# Designing a minibinder against a PadR family regulator

The target is a PadR family transcriptional regulator.

Target sequence: MNPFRHCGHSRHNWKSRGPHGHFAERAEHRHGGGRGGRRRIFDQGDLRLVVLQLISEKPRHGYDIIRAIEEKVGGAYSPSPGVVYPTLTLLEDIGHVRVTTDESARKLHEITPEGTEFLERNRESVDAIFARMAGIQQAQGQSAMPQIVRATENFNLALRMRLSRQPLTNEQANAIAAIIDQAATAVEQS

Starting binder sequence: SEDERDLAFVAKLQVEMLIEFLAGNSEGLEEMLNDIEGSAESPEAREKTREFKEFMRELQRLRGQ

Here is the predicted structure of the unmutated complex.
């Protein structure tokens, strides 16, 4: 059965560093779980298409790409730097972007003719991904204030950082729980 | 304000970079630090990014990375 064009998704063409790259192993499952404010909306091949499409609209630095993705989903998702920057290196290595370095040692990425051709071969996939992002953005505009969503994510990241440093003693765990309880009370009373 | 949003966004990226470093991944860290420092728009965001960059470089030196 051949369901639809591109249903097979050439998204798997993105294996320039061999079958097991550091980037691929790390990126695939970073935010895969839970209801959470973070839903996985990209597989590995999808991100390459999104990044390349953004560069095709204008030359960009990696920082700008991360910011643009977050804005296009209304803050619901932000790809980590540890995923985006290796993706940019891959795109340069395969000739889909070219890079110039500015005075601040930043890399500016510009699409090449080969990159443009790749986007056009995958146009249906690109359009579908961006339509999904736009739908997520619209849902965010009708939900709770985006500032509250981002603050919640920042708190979750800070908690992950603390927990990854050292195991908590019972005293430390109780102190953190008390902070969380106080915040919940303050929110309910505001 | 746009400056407050820029600071919040930079802070989020810095936390994610620190988490990756603590997990043993320092690949591409210097490139990320340079890009964020040069891309921050407000003077406050640039100063904080410079401070974070120095902190990460010292952390790399102490861990032999």
């Amino acid at each position: 059965m051949n369901p639809f064009r591109h249903c097979g998704h050439s998204r798997h063409n993105w294996k320039s560093r061999g079958p097991h790259g550091h980037f691929a192993e790390r990126a695939e499952h970073r935010h895969g779980g839970g209801r959470g404010g973070r839903r996985r909306i990209f597989d590995q091949g999808d991100l390459r298409l999104v990044v390349l499409q953004l560069i095709s609209e204008k030359p960009r630095h990696g920082y700008d790409i991360i910011r643009a993705i977050e804005e296009k989903v209304g803050g619901a998702y932000s790809p980590s730097p540890g995923v985006v920057y290796p993706t940019l290196t891959l795109l340069e290595d395969i000739g889909h972007v070219r890079v110039t370095t500015d005075e601040s040692a930043r890399k500016l990425h510009e699409i090449t003719p080969e990159g443009t051709e790749f986007l056009e071969r995958n146009r249906e996939s690109v359009d579908a991904i961006f339509a999904r992002m736009a739908g997520i953005q619209q849902a965010q505009g009708q939900s709770a204030m985006p500032q509250i969503v981002r603050a919640t994510e920042n708190f979750n990241l800070a908690l992950r950082m603390r927990l990854s440093r050292q195991p908590l003693t019972n005293e430390q765990a109780n102190a953190i729980a008390a902070i969380i309880d106080q915040a919940a009370t303050a929110v309910e009373q505001s | 304000s746009e400056d407050e949003r820029d600071l919040a966004f930079v802070a989020k990226l810095q936390v994610e970079m620190l988490i990756e470093f603590l997990a043993g991944n320092s690949e591409g860290l210097e490139e990320m630090l340079n890009d964020i420092e040069g891309s921050a728009e407000s003077p406050e965001a640039r100063e904080k990014t410079r401070e974070f960059k120095e902190f990460m470089r010292e952390l790399q030196r102490l861990r032999g990375q």

All structures and binding outcomes here are model predictions, and experiments might show something different.

## 1. A8R/M32Q

Binder A8, in helix 1, had no steady contact with the target, while M32, in helix 2, packed against target P81 and Y85. The design scored above the starting binder and became the parent. R8 formed a salt bridge with target E153, and Q32 kept methionine's partners. The added charge pair may have helped, but either mutation could account for the gain.

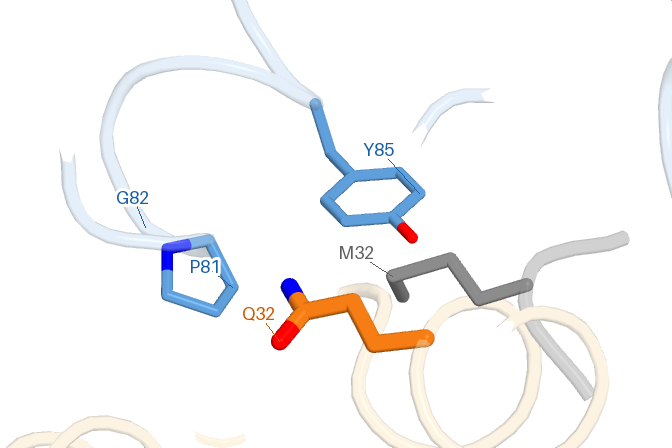
M32Q beside target P81, G82 and Y85, with the old side chain gray, the new one orange and target residues blue. Throughout, dashed lines are the polar contacts of just the one model drawn; some don't hold up in repeat predictions, and the text doesn't count them.

## 2. E16D/G28Y

Binder E16, in helix 1, lay against target S80 and P81; G28, in the loop before helix 2, had no regular partner. This design scored far below the parent. No reliable binding position emerged, so contacts could not show which mutation was responsible.

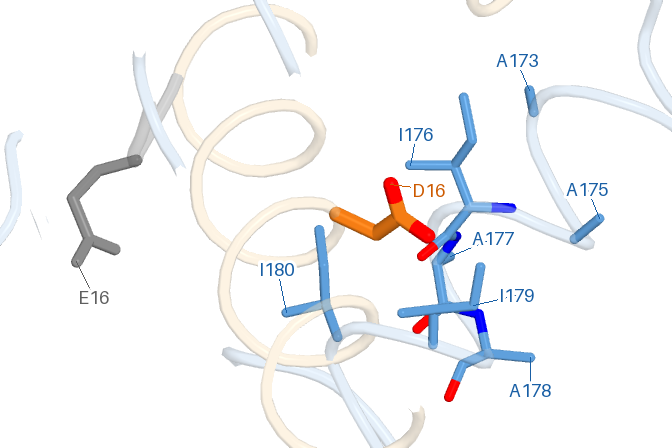
E16D overlaid on the parent's pose, with target A173 and residues 175–180.

## 3. G28Y

The same binder loop glycine was now mutated alone. The score again fell far below the parent's, and the placement was uncertain. Tyrosine was therefore enough to do the damage, perhaps because the loop needed glycine's backbone freedom or had no room for a ring.

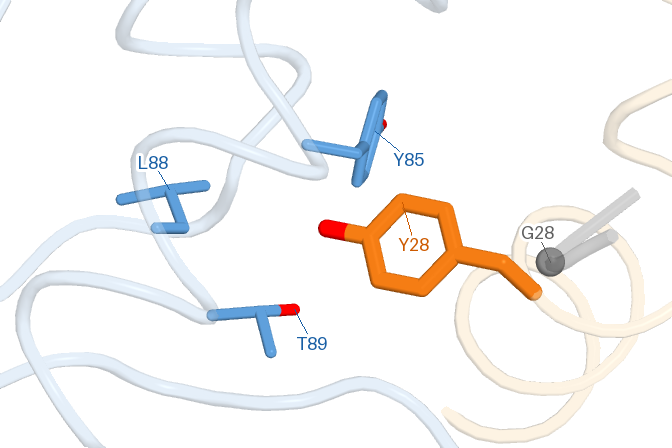
G28Y overlaid on the parent's pose, near target Y85, L88 and T89.

## 4. E16G

This mutation removed the binder side chain resting on target S80 and P81. The design scored below the parent. G16 made no lasting contact, suggesting that this packing mattered, although glycine also tends to destabilize helices.

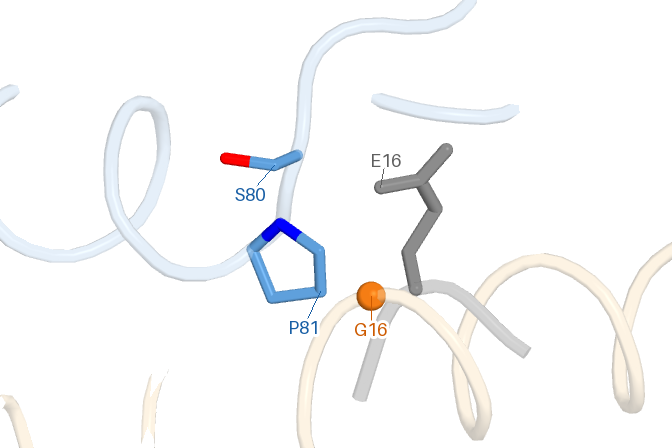
E16G opposite target S80 and P81.

## 5. D6E/G28Y

Binder D6, in helix 1, formed a salt bridge with target R67, whereas G28 had no steady contact. Together the mutations scored far below the parent, with no dependable pose. Since G28Y had done the same alone, this said little about glutamate at position 6.

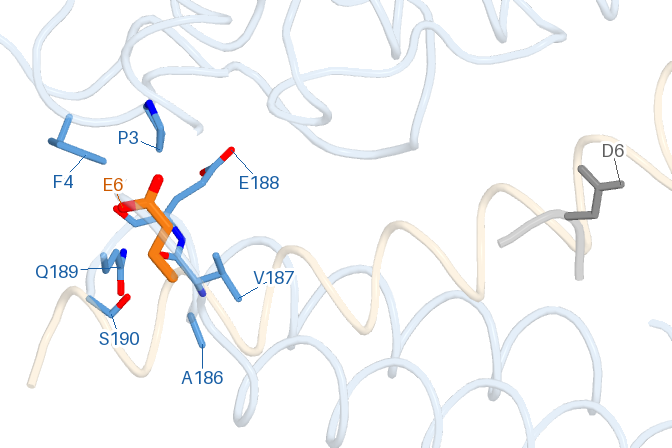
D6E overlaid on the parent's pose, with target P3, F4 and residues 186–190.

## 6. E20D/G28Y

Neither binder E20, in helix 1, nor G28 consistently touched the target. The result was a score far below the parent's. The binder again could not be placed with confidence, and G28Y probably masked any effect of E20D.

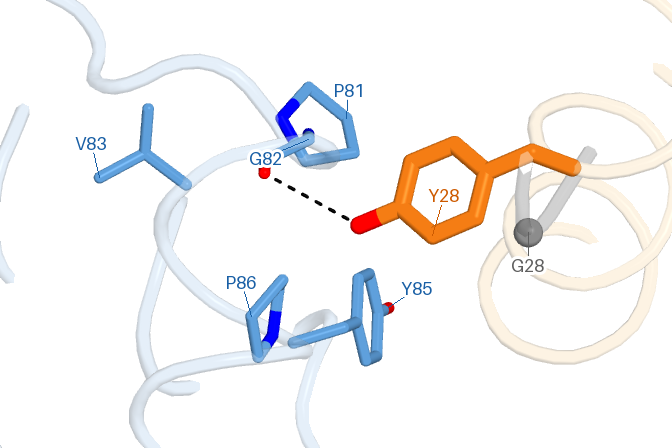
G28Y with target P81, G82, V83, Y85 and P86.

## 7. E31Q/D35E

Both binder positions lay in helix 2. E31 packed on target Y85 and K107, forming a salt bridge with the lysine. D35 hydrogen-bonded to the backbone of target G62 and Y63, packed against and hydrogen-bonded to Y85, and paired with R106.

The design scored below the parent. Q31 only grazed target K107, and E35 kept just the Y85 packing. In the shifted pose, binder I36 reached target P81, but binder G38 and S39 lost their hydrogen bonds to target R106. Neutralizing one acid and lengthening the other apparently disrupted a closely fitted polar network.

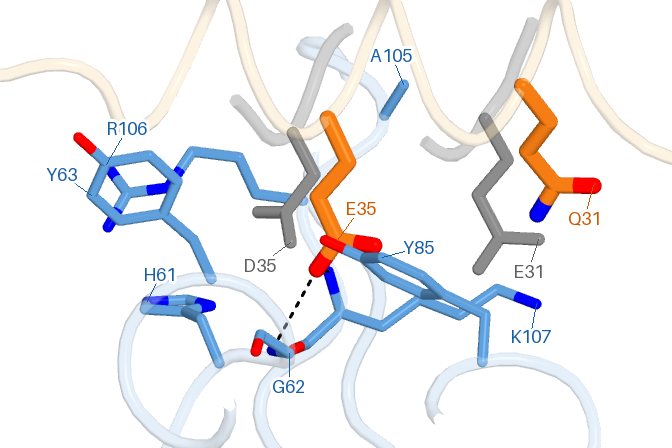
E31Q/D35E among target G62, Y63, Y85, R106 and K107.

## 8. E31D/D35S

The binder acid paired with target K107 was shortened, and the one bonded to target G62, Y63 and Y85 became serine. This pair scored far below the parent and gave no convincing pose. Lost reach at 31, lost charge at 35, or both could explain it.

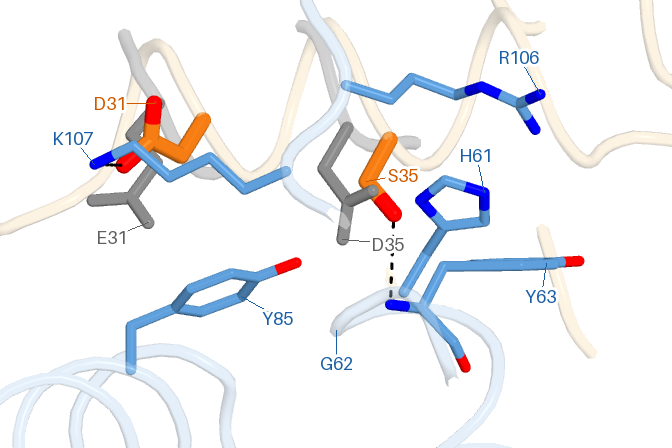
E31D/D35S near target G62, Y63, Y85, R106 and K107.

## 9. F9Y

Binder F9, in helix 1, nestled against target Y63, I66, R67 and E70. Adding a hydroxyl sent the score far below the parent's. With no trustworthy pose the cause was uncertain, but the site may have lacked space for the extra polar group.

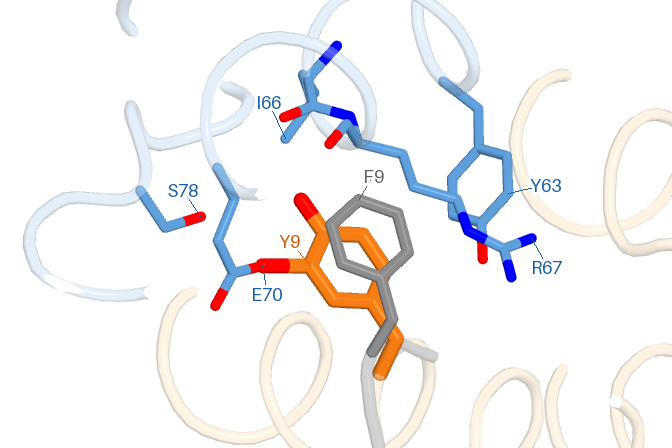
F9Y beside target Y63, I66, R67 and E70.

## 10. E16D/E20D

Two binder glutamates were shortened: E16, which touched target S80 and P81, and E20, which had no steady partner. The design scored above the parent and replaced it. D16 retained both contacts, D20 hydrogen-bonded to the backbone of target G82, and the pose shifted so that binder K12 packed on target S78.

Shorter acids may have let helix 1 settle better along this target loop, though their contributions were not separated. Both had earlier been paired with G28Y, showing how one harmful mutation can hide a companion's potential.

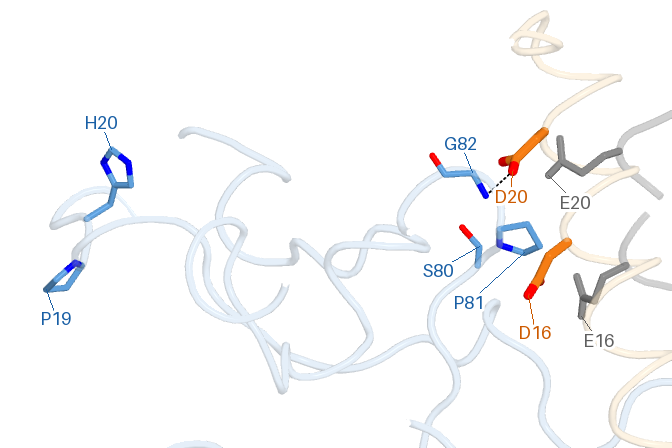
E16D/E20D near target S80, P81 and G82.

## 11. D6E

Binder D6, still salt-bridged to target R67, was lengthened by one carbon. The design scored far above the parent and was carried forward. E6 kept the salt bridge, packed along R67 and hydrogen-bonded to target Y63. The extra reach probably let one acid engage both residues well.

Elsewhere, binder V10 gained packing on target Y63, and binder K12 traded packing on target S78 for hydrogen bonding. Binder L13 and E31 stopped packing on target I66 and Y85, respectively.

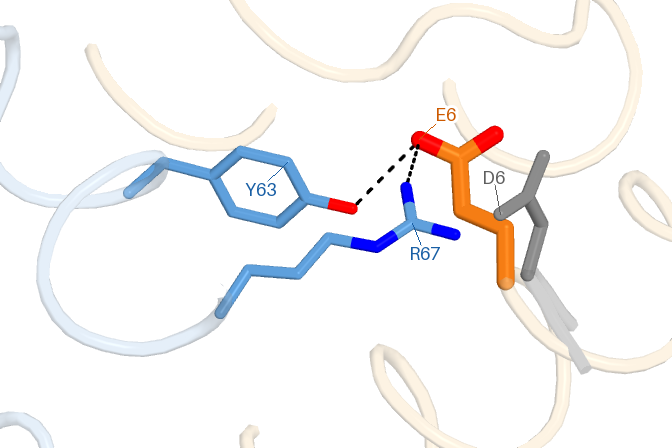
D6E with target Y63 and R67.

## 12. E6D/D35K

Binder E6 engaged target Y63 and R67, while D35 held the target's G62–Y63 backbone and Y85. The score dropped far below the parent's, and no reliable pose remained. Besides undoing the previous gain, the pair put a positive charge where an acid had accepted hydrogen bonds, a likely mismatch near target R106.

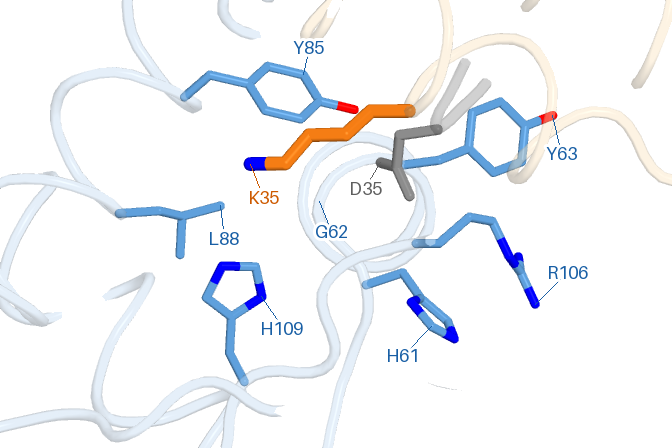
D35K overlaid on the parent's pose, near target G62, Y63, Y85 and R106.

## 13. F9W/D16L

Binder F9 sat against target Y63, I66, R67 and E70, and D16 against target S80 and P81. This design scored far below the parent. Both replacements kept those partners, and W9 added a hydrogen bond to target E70. However, the pose moved: binder E6 lost its packing on target R67, and binder K12 exchanged the target's S78 backbone for a salt bridge with E70. The larger ring may have displaced the helix, though leucine could also have contributed.

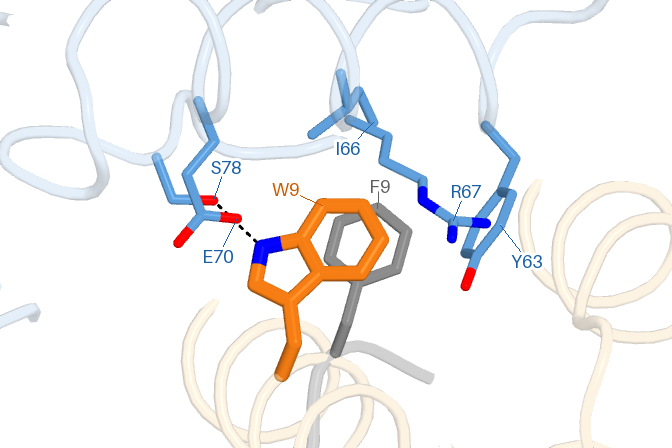
F9W among target Y63, I66, R67 and E70.

## 14. F9Y

The binder ring contacting target Y63, I66, R67 and E70 again became tyrosine, now in the updated parent. It scored far below that parent. Y9 hydrogen-bonded to the backbone of target Y63 and R67 but no longer packed on E70, and the pose shifted. New hydrogen bonds seemingly could not make up for disturbing phenylalanine's fit.

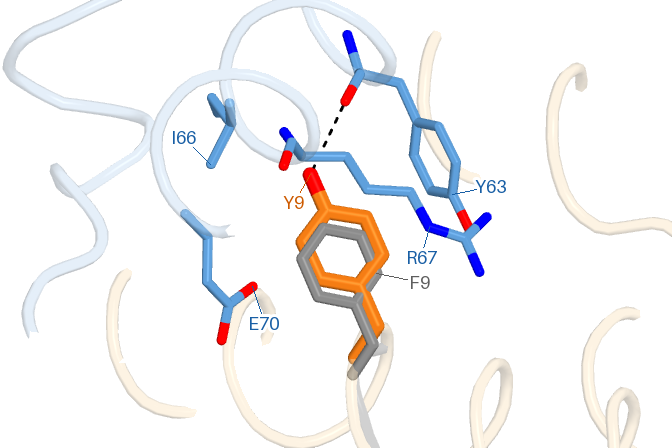
F9Y by target Y63, I66, R67 and E70, with the old binder overlaid on the new pose.

## 15. K12R/N25R

Binder K12, in helix 1, hydrogen-bonded to the side chain and backbone of target S78; binder N25, in a loop, had no regular contact. The design scored about level with the parent, which was retained. R12 formed a salt bridge with target E70 instead, R25 found no partner, and binder D16 lost its packing on target P81. Gains and losses may have cancelled.

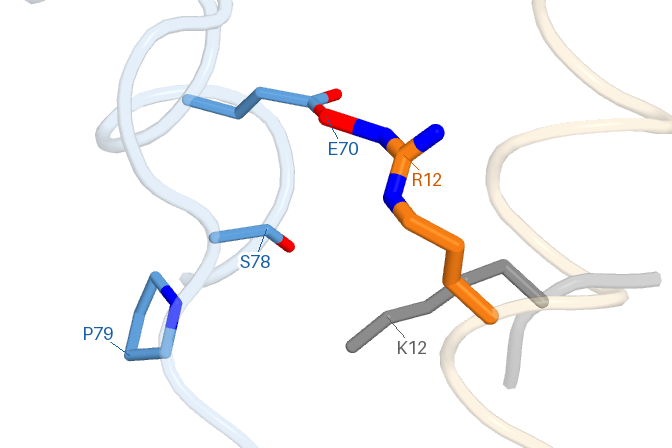
K12R with target E70, S78 and P79.

## 16. D16E/M17L

In binder helix 1, D16 touched target S80 and P81, and M17 also rested on P81. The mutations scored below the parent. Each kept its partners, but binder K12 left target S78 for E70, and binder Q32 lost contact with target P81. Changed side-chain shapes may have loosened the fit around the proline.

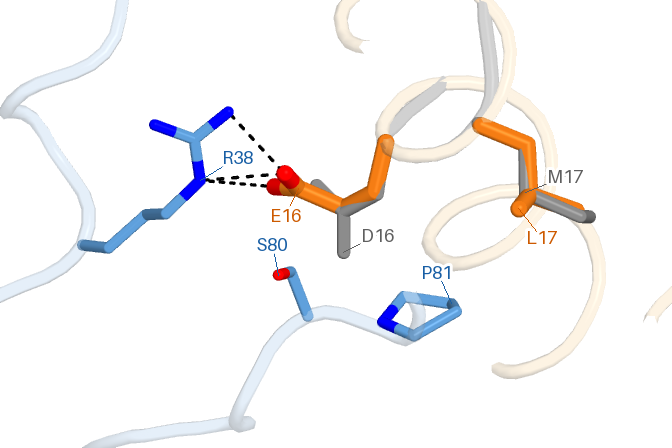
D16E/M17L near target S80 and P81, with the old binder overlaid on the new pose.

## 17. Q32M/D35L

Binder Q32 packed on target P81 and Y85, and D35 hydrogen-bonded to target G62, Y63 and Y85. This more hydrophobic pair scored far below the parent, without a credible pose. Methionine had been accommodated in the starting binder, so the likelier culprit was leucine, which could not replace aspartate's hydrogen bonds.

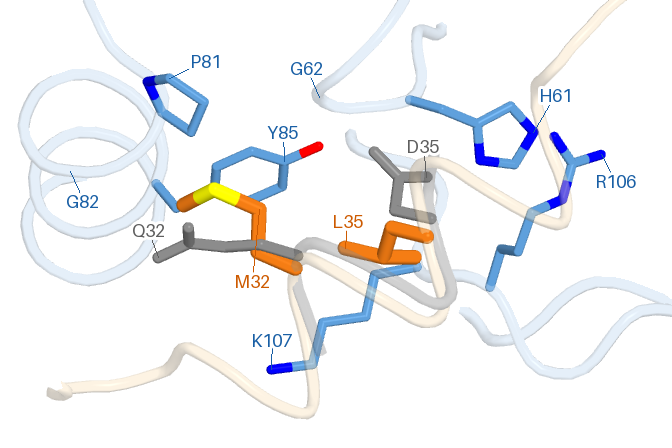
Q32M/D35L overlaid on the parent's pose, near target G62, P81, Y85 and R106.

## 18. E2D/E6D

Binder E2, early in helix 1, paired with target R67 while lying near the like-charged E71; binder E6 engaged target Y63 and R67. Shortening both gave a score far below the parent's. D2 lost steady contact, and D6 kept its polar bonds but stopped packing on R67. The shifted pose brought binder R8, L13 and V15 against target R150, I66 and L157, respectively. These additions apparently did not offset the shorter reach toward R67.

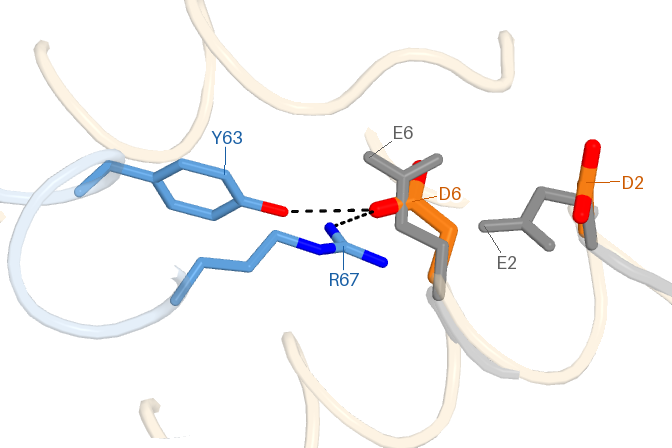
E2D/E6D near target Y63 and R67, with the old binder overlaid on the new pose.

## What the predictions favor

Design 11 was the best overall. It carried D6E/A8R/E16D/E20D/M32Q, scored far above the starting binder and had a confidently predicted interface.

Final binder sequence: SEDERELRFVAKLQVDMLIDFLAGNSEGLEEQLNDIEGSAESPEAREKTREFKEFMRELQRLRGQ

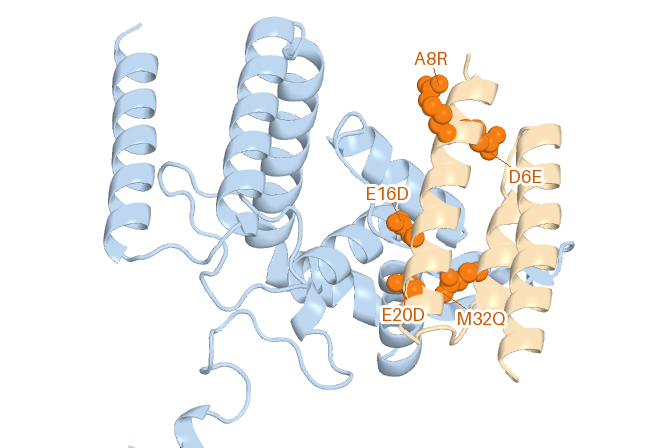
The final complex, with the target pale blue, the binder pale orange and mutated side chains as orange spheres.

On binder helix 1, the predictions favor glutamate at 6, long enough to pack on target R67 while bonding to Y63, and phenylalanine at 9 against target Y63, I66, R67 and E70. Binder E2 added another charge pair with R67, while V10 and L13 supplied hydrophobic packing on Y63. Along the target's S78–P81 loop, the preferred arrangement was a basic residue at binder position 12, aspartate at 16 and methionine at 17. Binder R8 and D20 came in with favorable pairs, but their new contacts did not persist in the final model.

On helix 2, the predictions favor glutamate at 31 for target K107, and aspartate at 35 for the target's G62–Y63 backbone and Y85. Every design that replaced D35 scored lower, although each carried a second mutation. Binder Q32 packed on target P81 and Y85, I36 packed on target Y63, and G38 and S39 hydrogen-bonded to target R106.

The clearest things to avoid for predicted binding are tyrosine at binder positions 9 or 28, glycine at 16 and a shorter acid at 6. Tryptophan at 9 and replacements for D35 also look unfavorable, on the less direct evidence of paired mutations.